Target, the chemotaxis protein CheW from Vibrio: MRELTDTQQISHNSSDDTQSTTYREFLGFLIGEELYGINICDIEEIRVWQTPTLIPNSADFVMGVINLRGMIVPIFDLRIRFHRIRPDYQPTTVIIVLKGTNSQGDTKHVGVVVDGVADVITCMAHEITPLQRVTSLSRFIEGITRQKNGLATILSTRPLMDLTEESEEGFCDQ

Starting design, an 82-residue minibinder: MSEEELEELFERALEVAREMKREKERSKAFRFRGYEYELFYLPILGYVTVERIRYPDGSPPAPLEIIEFSEEQWRRLLRILQ

Predicted starting complex, target first:
Amino acid sequence: MRELTDTQQISHNSSDDTQSTTYREFLGFLIGEELYGINICDIEEIRVWQTPTLIPNSADFVMGVINLRGMIVPIFDLRIRFHRIRPDYQPTTVIIVLKGTNSQGDTKHVGVVVDGVADVITCMAHEITPLQRVTSLSRFIEGITRQKNGLATILSTRPLMDLTEESEEGFCDQ
Amino acid sequence: MSEEELEELFERALEVAREMKREKERSKAFRFRGYEYELFYLPILGYVTVERIRYPDGSPPAPLEIIEFSEEQWRRLLRILQ
């Protein structure tokens, strides 16, 4: 390999790690012009946007609830939660219903509103690079991965399940 | 990479960030000392990163090589792009 002159150790992940060679698949979706991905196995269904039943005095990213086959599923707008911009609703606006486990181990269903669905993102596990620096959104982020037209930000499902608790605290703080 | 080379790379990255801001670009590849790098800006995430994407012989790195600037250097880059 080139002597490469780079004295800063950019560590090559040299160990044969079977997880690093495993395919990862994510449903791609858009918030604004940025591509995001979430584990396709965590998706229960995708619905065209419909106005949910409102919850008074909730955080601005809380859209309300829907009834999914007898379950009450809270709906959160990721565009507001991440972007802090009042969104519009377009024919491409969807609710992605997720199933997962929150930080306390409880199984949850949550709906997240995004600007549109994109293609499935396929990459190797080692191609997902964790963020090197903390941002206000870091707890939601598994990492970033290079795609044909730029980067995709891979979300962790578990912190999305915790949005229910976050919204309840906002409700209590009228 | 030496401290001096890293600082020079950072100054090059500042120039690239200014070009990206003017051109309203979210990423831009650039050359520095025979290597190719790419600067990425993710405005919703509030994040900027720089990758080495090609060695002088034309081969890509495996695995990805992310440049490690200081927290203040990253902050300066982000400030330009925002």

The site combined hydrophobic target residues, including Ile31, Leu131, Leu137, Ile141, Ile144 and Leu151, with the charged Glu34, Arg133 and Arg146. The binder met it mainly with its second and third strands and the loop between them. Binder Ile44 and Leu45 lay against hydrophobic side chains, Tyr47 and Val48 ran along the target loop around Arg133, and Glu38 and Glu51 formed salt bridges with target Arg146.

All structures and binding changes were computed, and none was confirmed by measurement. Each mutant was compared with the template, the best design up to that point. Residues below belong to the binder unless assigned to the target.

The first mutant combined Met1 to Arg, Leu42 to Glu and Ala62 to Gln, and its predicted interaction with the target was essentially unaffected. Leu42 had only grazed the site. Glu42 hydrogen-bonded to target Tyr36 but sat near the like charge of target Glu34, so gain and penalty may have cancelled. The binder shifted, positions 1 and 62 made no lasting contact, and the template was kept.

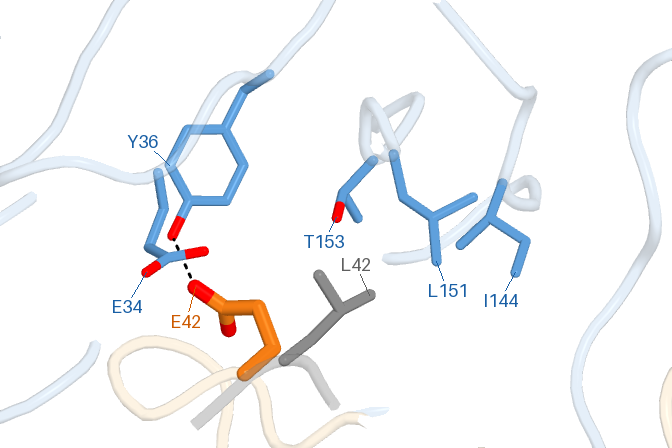
Leu42 to Glu near target Glu34 and Tyr36, with the old side chain gray, the new one orange and target residues blue. The close-ups each come from a single predicted structure, whose polar contacts are dashed; the description keeps to bonds found in a majority of the models.

According to the prediction, Pro43 to Arg with Ala62 to Pro bound about as well as the template, which stayed. Position 43 exchanged packing against target Glu34 for a backbone hydrogen bond to it. The new positive charge found no salt bridge, and Pro62 stayed clear of the target.

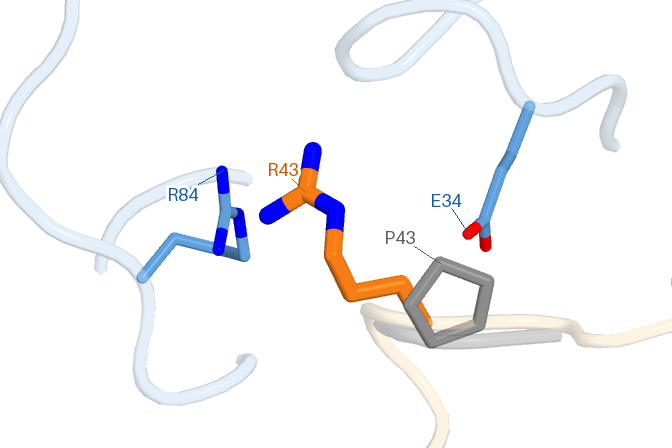
Pro43 to Arg, with target Glu34 and Arg84.

Phe40 to Glu, Pro43 to Lys and Trp74 to Glu together gave a probable large loss in affinity. Phe40 had rested on target Arg146 and Leu151, and Trp74 on target Arg133. Glu40 hydrogen-bonded to the backbone of target Leu151, Lys43 made a backbone bond to target Glu34, and Glu74 paired with target Arg133. These polar contacts apparently could not make up for two aromatic rings and the lost backbone bond from Val48 to target Arg133.

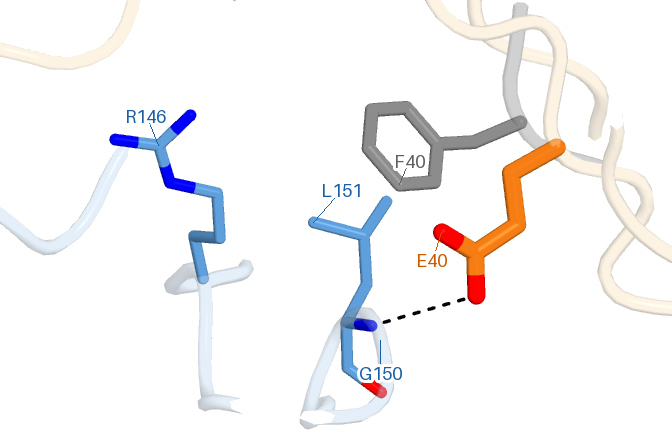
Phe40 to Glu, with target Arg146, Gly150 and Leu151.

Met1 to Trp with Arg26 to Glu was flagged for a large predicted drop in affinity. Position 1 had no steady contact in either form. Arg26 had just reached target Glu33, and Glu26 put a negative charge beside that acid. Repulsion was the plausible cause, although the substitutions were not tested apart.

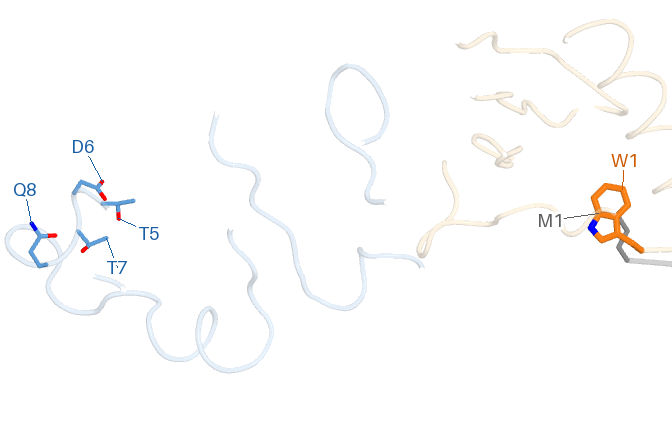
Met1 to Trp, with target Thr5, Asp6, Thr7 and Gln8.

Relative to the template, Glu3 to Arg, Tyr47 to Leu and Leu64 to Val made the modelled interaction far weaker. The mutant could not be placed reliably on the target, so only the old contacts offered clues. Glu3 had none and Leu64 only marginal ones, whereas Tyr47 had lain against target Leu131, Arg133 and Thr135 and hydrogen-bonded to the backbone of target Gln132. Losing its ring and hydroxyl was the likeliest explanation.

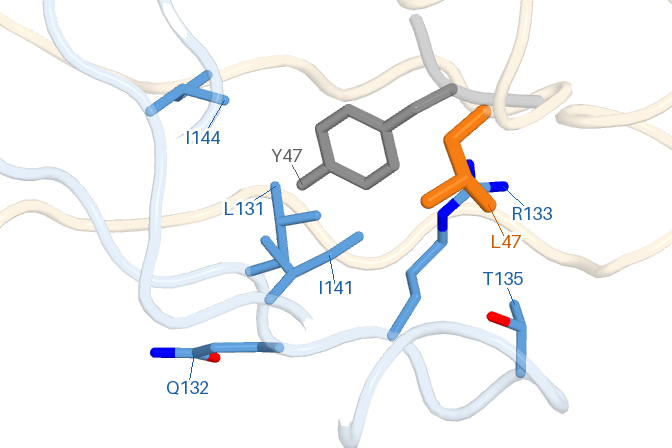
Tyr47 to Leu, with the target residues around it, including Leu131, Gln132, Arg133 and Thr135.

With Glu51 to Asp, Tyr55 to Trp and Pro56 to Trp, the computed interaction hardly changed, and the template stood. The shorter Asp51 lost the salt bridge to target Arg146, suggesting that this pairing was dispensable, perhaps because Glu38 also served that arginine. Neither tryptophan engaged the target.

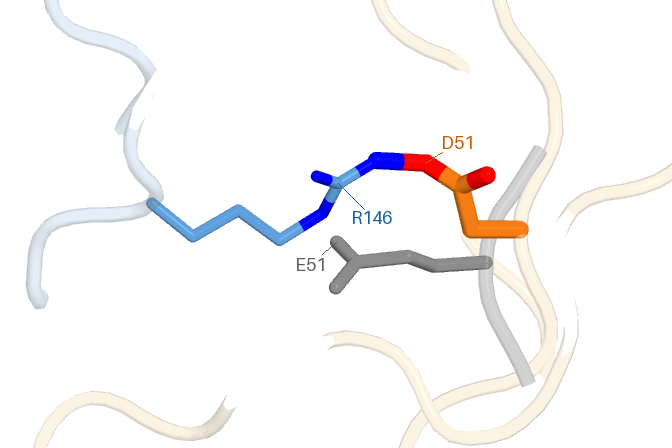
Glu51 to Asp, with target Arg146.

The mutant with Ser2 to Asn, Lys28 to Arg and Phe40 to His was predicted to bind better than the template. Only position 40 touched the target, where His40 kept the packing on target Leu151 but gave up that on target Arg146. A smaller, more polar ring may have suited this partly charged surface, but the contacts did not explain the gain. This mutant became the template.

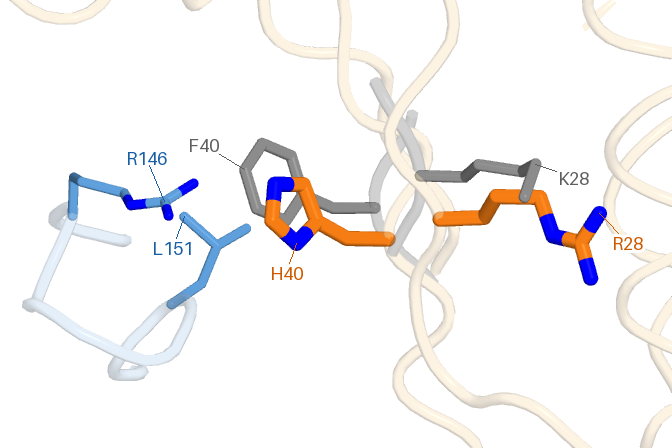
Phe40 to His and Lys28 to Arg, with target Arg146 and Leu151.

Asn2 back to Ser, Arg52 to Pro and Ile66 to Leu probably brought a gain in affinity, by the prediction. Ile66 had been making only glancing contacts, while Leu66, branched farther from the backbone, settled against target Gln132. Tyr47 also reached target Ile144, and Pro52 brushed target Arg146. The added packing may have outweighed the loss of the Glu38 salt bridge. All three substitutions were carried forward.

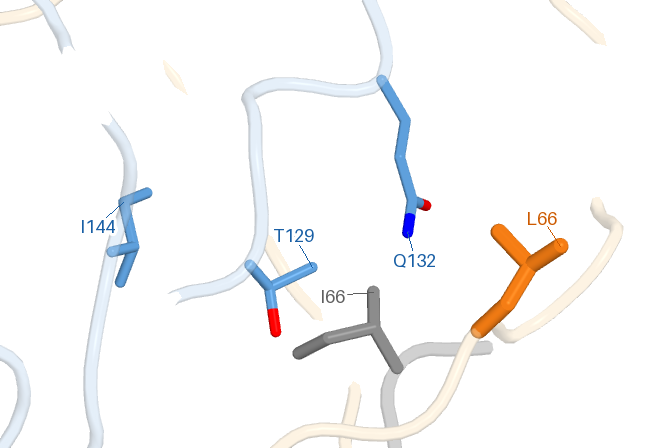
Ile66 to Leu, with target Thr129, Gln132 and Ile144.

His40 to Ile, Tyr47 to Met and Pro63 to Lys signalled a steep fall in predicted affinity. Ile40 still packed on target Leu151, and Lys63 lost the proline's contact with target Glu127. The greatest change was at Met47, which held only target Leu131 out of the tyrosine's broad footprint and made no hydrogen bond. A flexible, greasy chain seemed a poor stand-in for a flat ring with a hydroxyl.

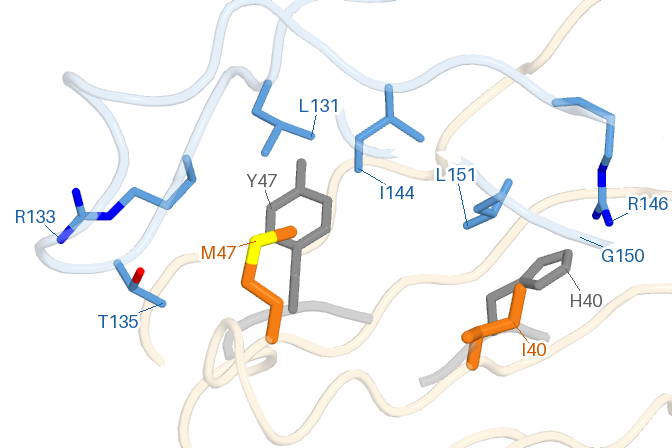
Tyr47 to Met and His40 to Ile, with target residues including Leu131, Arg133, Ile144 and Leu151.

Glu3 to Arg, Arg26 to Lys and Ala62 to Gly left the modelled interaction neither clearly stronger nor weaker, so the template remained. Lys26 preserved a positive charge near target Glu33, consistent with charge mattering there. Gly62 added a backbone hydrogen bond to target Arg146 without evident benefit. Arg3 touched nothing and was tolerated, which argued against blaming it for the earlier loss.

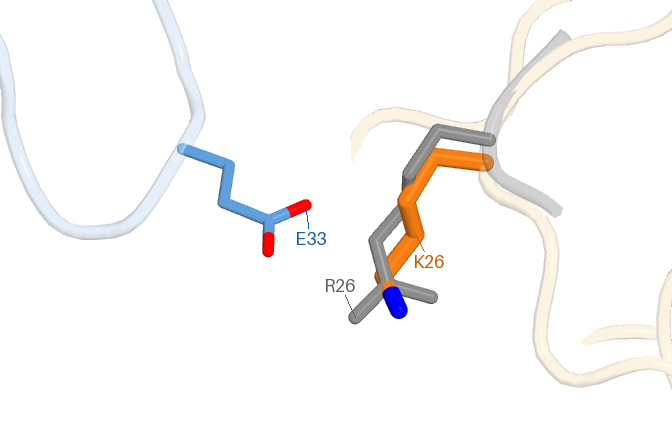
Arg26 to Lys, with target Glu33.

The predicted interaction was about the same with Lys24 to Gly, Pro63 to Gly and Glu68 to Asp, and none was retained. Gly63 gave up the packing on target Glu127, Asp68 skimmed target Gln132, and Gly24 had no partner. Tyr47 traded its contact with target Ile144 for a hydrogen bond to the backbone of target Arg133. These loop side chains appeared to contribute little.

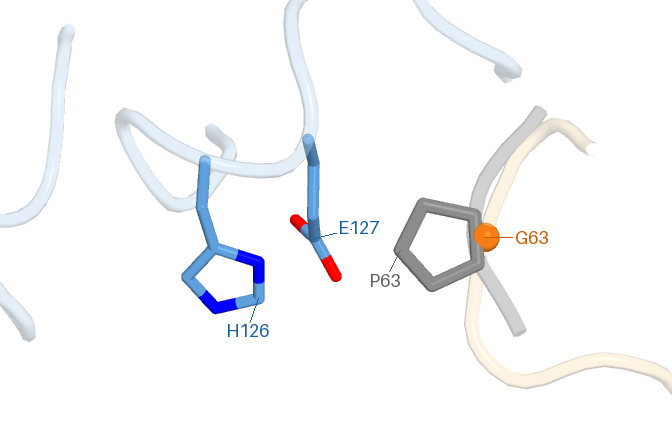
Pro63 to Gly, with target His126 and Glu127.

According to the prediction, the mutant carrying Leu42 to Ser, Leu66 to Arg and Trp74 to Ile bound worse than the template. Ser42 hydrogen-bonded to target Glu34 where leucine had packed. Arg66 left target Gln132 for target Thr129 and Pro130, and Ile74 left target Arg133 for target Val134. The binder moved, breaking the backbone bonds from Ile44 and Leu45 to target Glu34 and the bond from Tyr47 to target Gln132. The new contacts probably did not repay those losses.

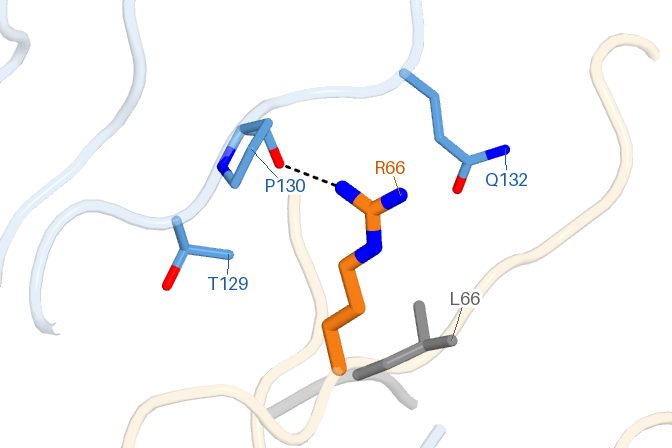
Leu66 to Arg, with target Thr129, Pro130 and Gln132.

Thr49 to Ala with Leu64 to Trp read as a probable gain in computed affinity. Leu64 had packed on target Thr129 and Ile144, whereas the broad indole of Trp64 spread across target Glu127, Ile144, Thr145, Arg146 and Leu151. Such a ring can cover both hydrophobic side chains and the aliphatic stems of charged ones. Ala49 barely met the target and may have made room, so the credit could not be divided. The Glu38 salt bridge returned, and Tyr47 bonded to the backbone of target Arg133 as Val48 let go of it. The pair entered the template.

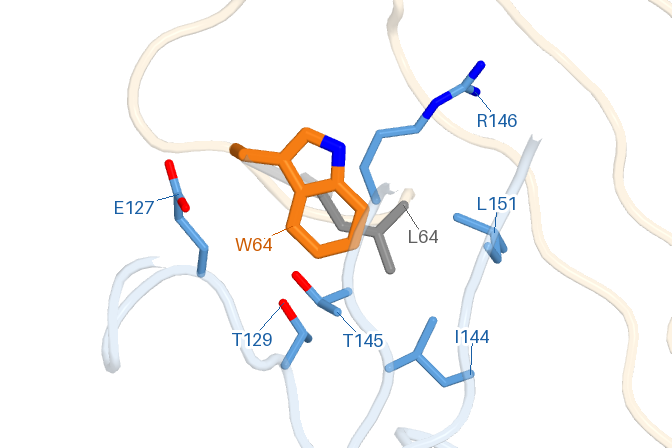
Leu64 to Trp, with target Glu127, Thr129, Ile144, Thr145, Arg146 and Leu151.

Pro43 to Ser, Ala49 to Val and Glu68 to Asp drew a flag for a predicted loss of affinity. Ser43 hydrogen-bonded to target Glu34, Asp68 gained a salt bridge to target Arg133, and Val49 made only faint contact. However, Leu42 came off target Glu34, and Leu45 lost its backbone bond to that residue and its packing on target Leu137. Since Asp68 had been tolerated before, a disturbed loop or crowding at position 49 seemed more likely causes.

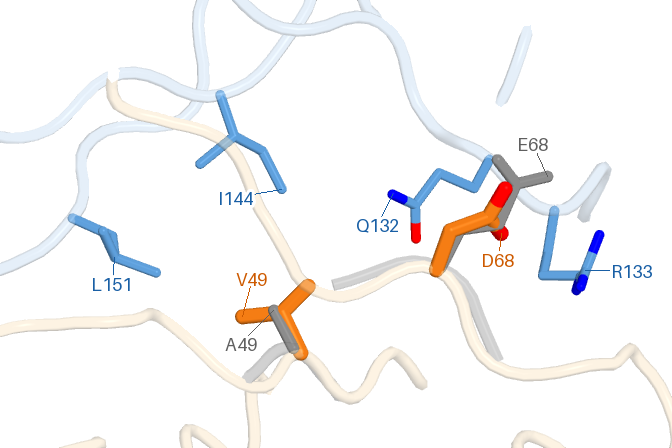
Glu68 to Asp and Ala49 to Val, with target Gln132, Arg133, Ile144 and Leu151.

Relative to the template, Leu42 to Ser, Tyr47 to Asn and Glu51 to His greatly weakened the modelled interaction. Asn47 touched only target Ile141, abandoning the tyrosine's packing and hydrogen bonds. His51 lost the salt bridge to target Arg146, Ser42 again bonded to target Glu34, and the binder shifted. A small polar residue had apparently replaced Tyr47 no better than the aliphatic ones.

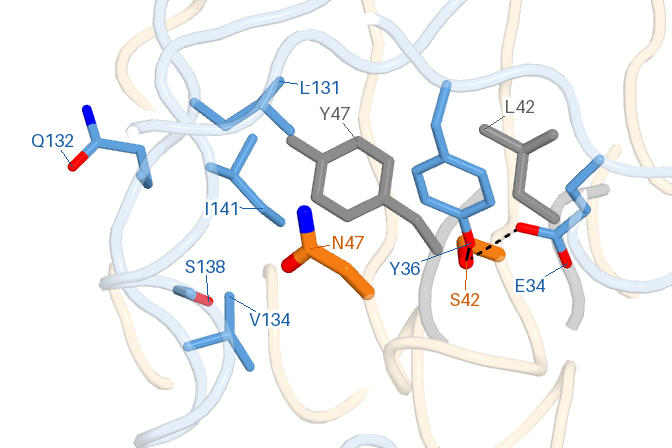
Tyr47 to Asn and Leu42 to Ser, with target residues including Glu34, Leu131, Gln132 and Ile141.

The predicted interaction suffered badly with Leu42 to Phe and Phe69 to Asp. The bulkier Phe42 turned from target Glu34 toward target Ile144 and Leu151, and Asp69 lost the backbone hydrogen bond that Phe69 had made to target Arg133. The binder was displaced, and Leu45 no longer bonded to target Glu34. Either substitution could have been responsible.

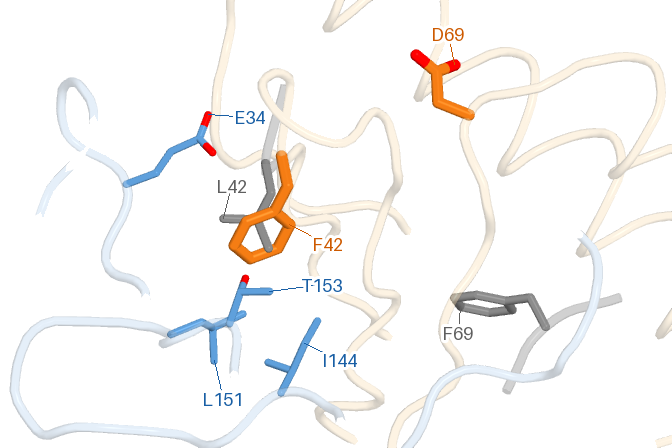
Leu42 to Phe and Phe69 to Asp, with target Glu34, Ile144, Leu151 and Thr153.

His40 to Tyr with Leu66 to Phe was predicted to bind worse than the template. Tyr40 added packing on target Ile144, and Phe66 packed on target Thr129 and Gln132 in place of a backbone bond to the latter. The larger rings may have pushed the binder out of register, since it shifted and lost the hydrogen bonds from Leu45 to target Glu34 and from Tyr47 to target Arg133.

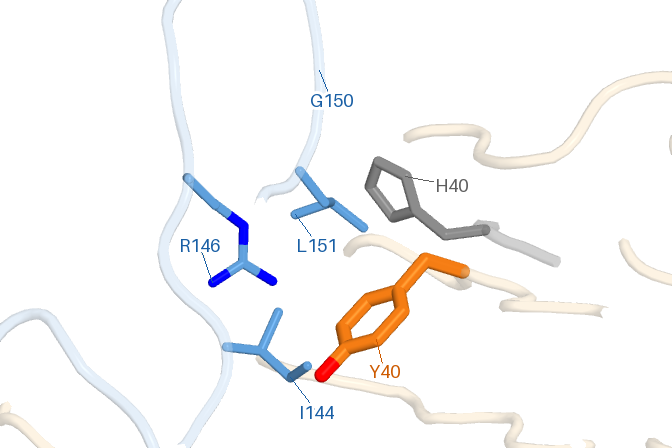
His40 to Tyr, with target Ile144, Arg146, Gly150 and Leu151.

The best design therefore carried Lys28 to Arg, Phe40 to His, Thr49 to Ala, Arg52 to Pro, Leu64 to Trp and Ile66 to Leu. It was predicted to bind far better than the start, with a confidently modelled interface.

Final design: MSEEELEELFERALEVAREMKREKERSRAFRFRGYEYELHYLPILGYVAVEPIRYPDGSPPAPWELIEFSEEQWRRLLRILQ

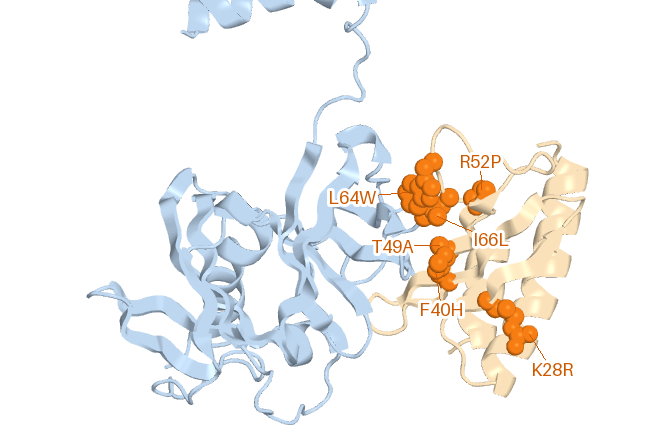
The final complex, with the target pale blue, the binder pale orange and side chains that differ from the start as orange spheres.

For this target, the predictions favored tyrosine at binder position 47, packing on the target loop from Leu131 to Thr135 and hydrogen-bonding to its backbone. Every mutant that replaced it fared far worse. They also favored a broad aromatic at 64 over target Ile144, Arg146 and Leu151, together with a small residue at 49. Ile44 and Leu45, never varied, supplied hydrophobic packing and backbone bonds to target Glu34. The best model had histidine at 40, leucine at 42 and 66, Phe69 and Trp74 beside target Arg133, and acids facing target Arg146, although those salt bridges seemed individually expendable.

The predictions argued against an acid at 26 near target Glu33, extra bulk at 40, 42 or 66, and trading aromatic packing for polar contacts. Because substitutions came in groups, these preferences remained inferences, but new contacts repeatedly failed to help when they came at the cost of the backbone bond between Leu45 and target Glu34.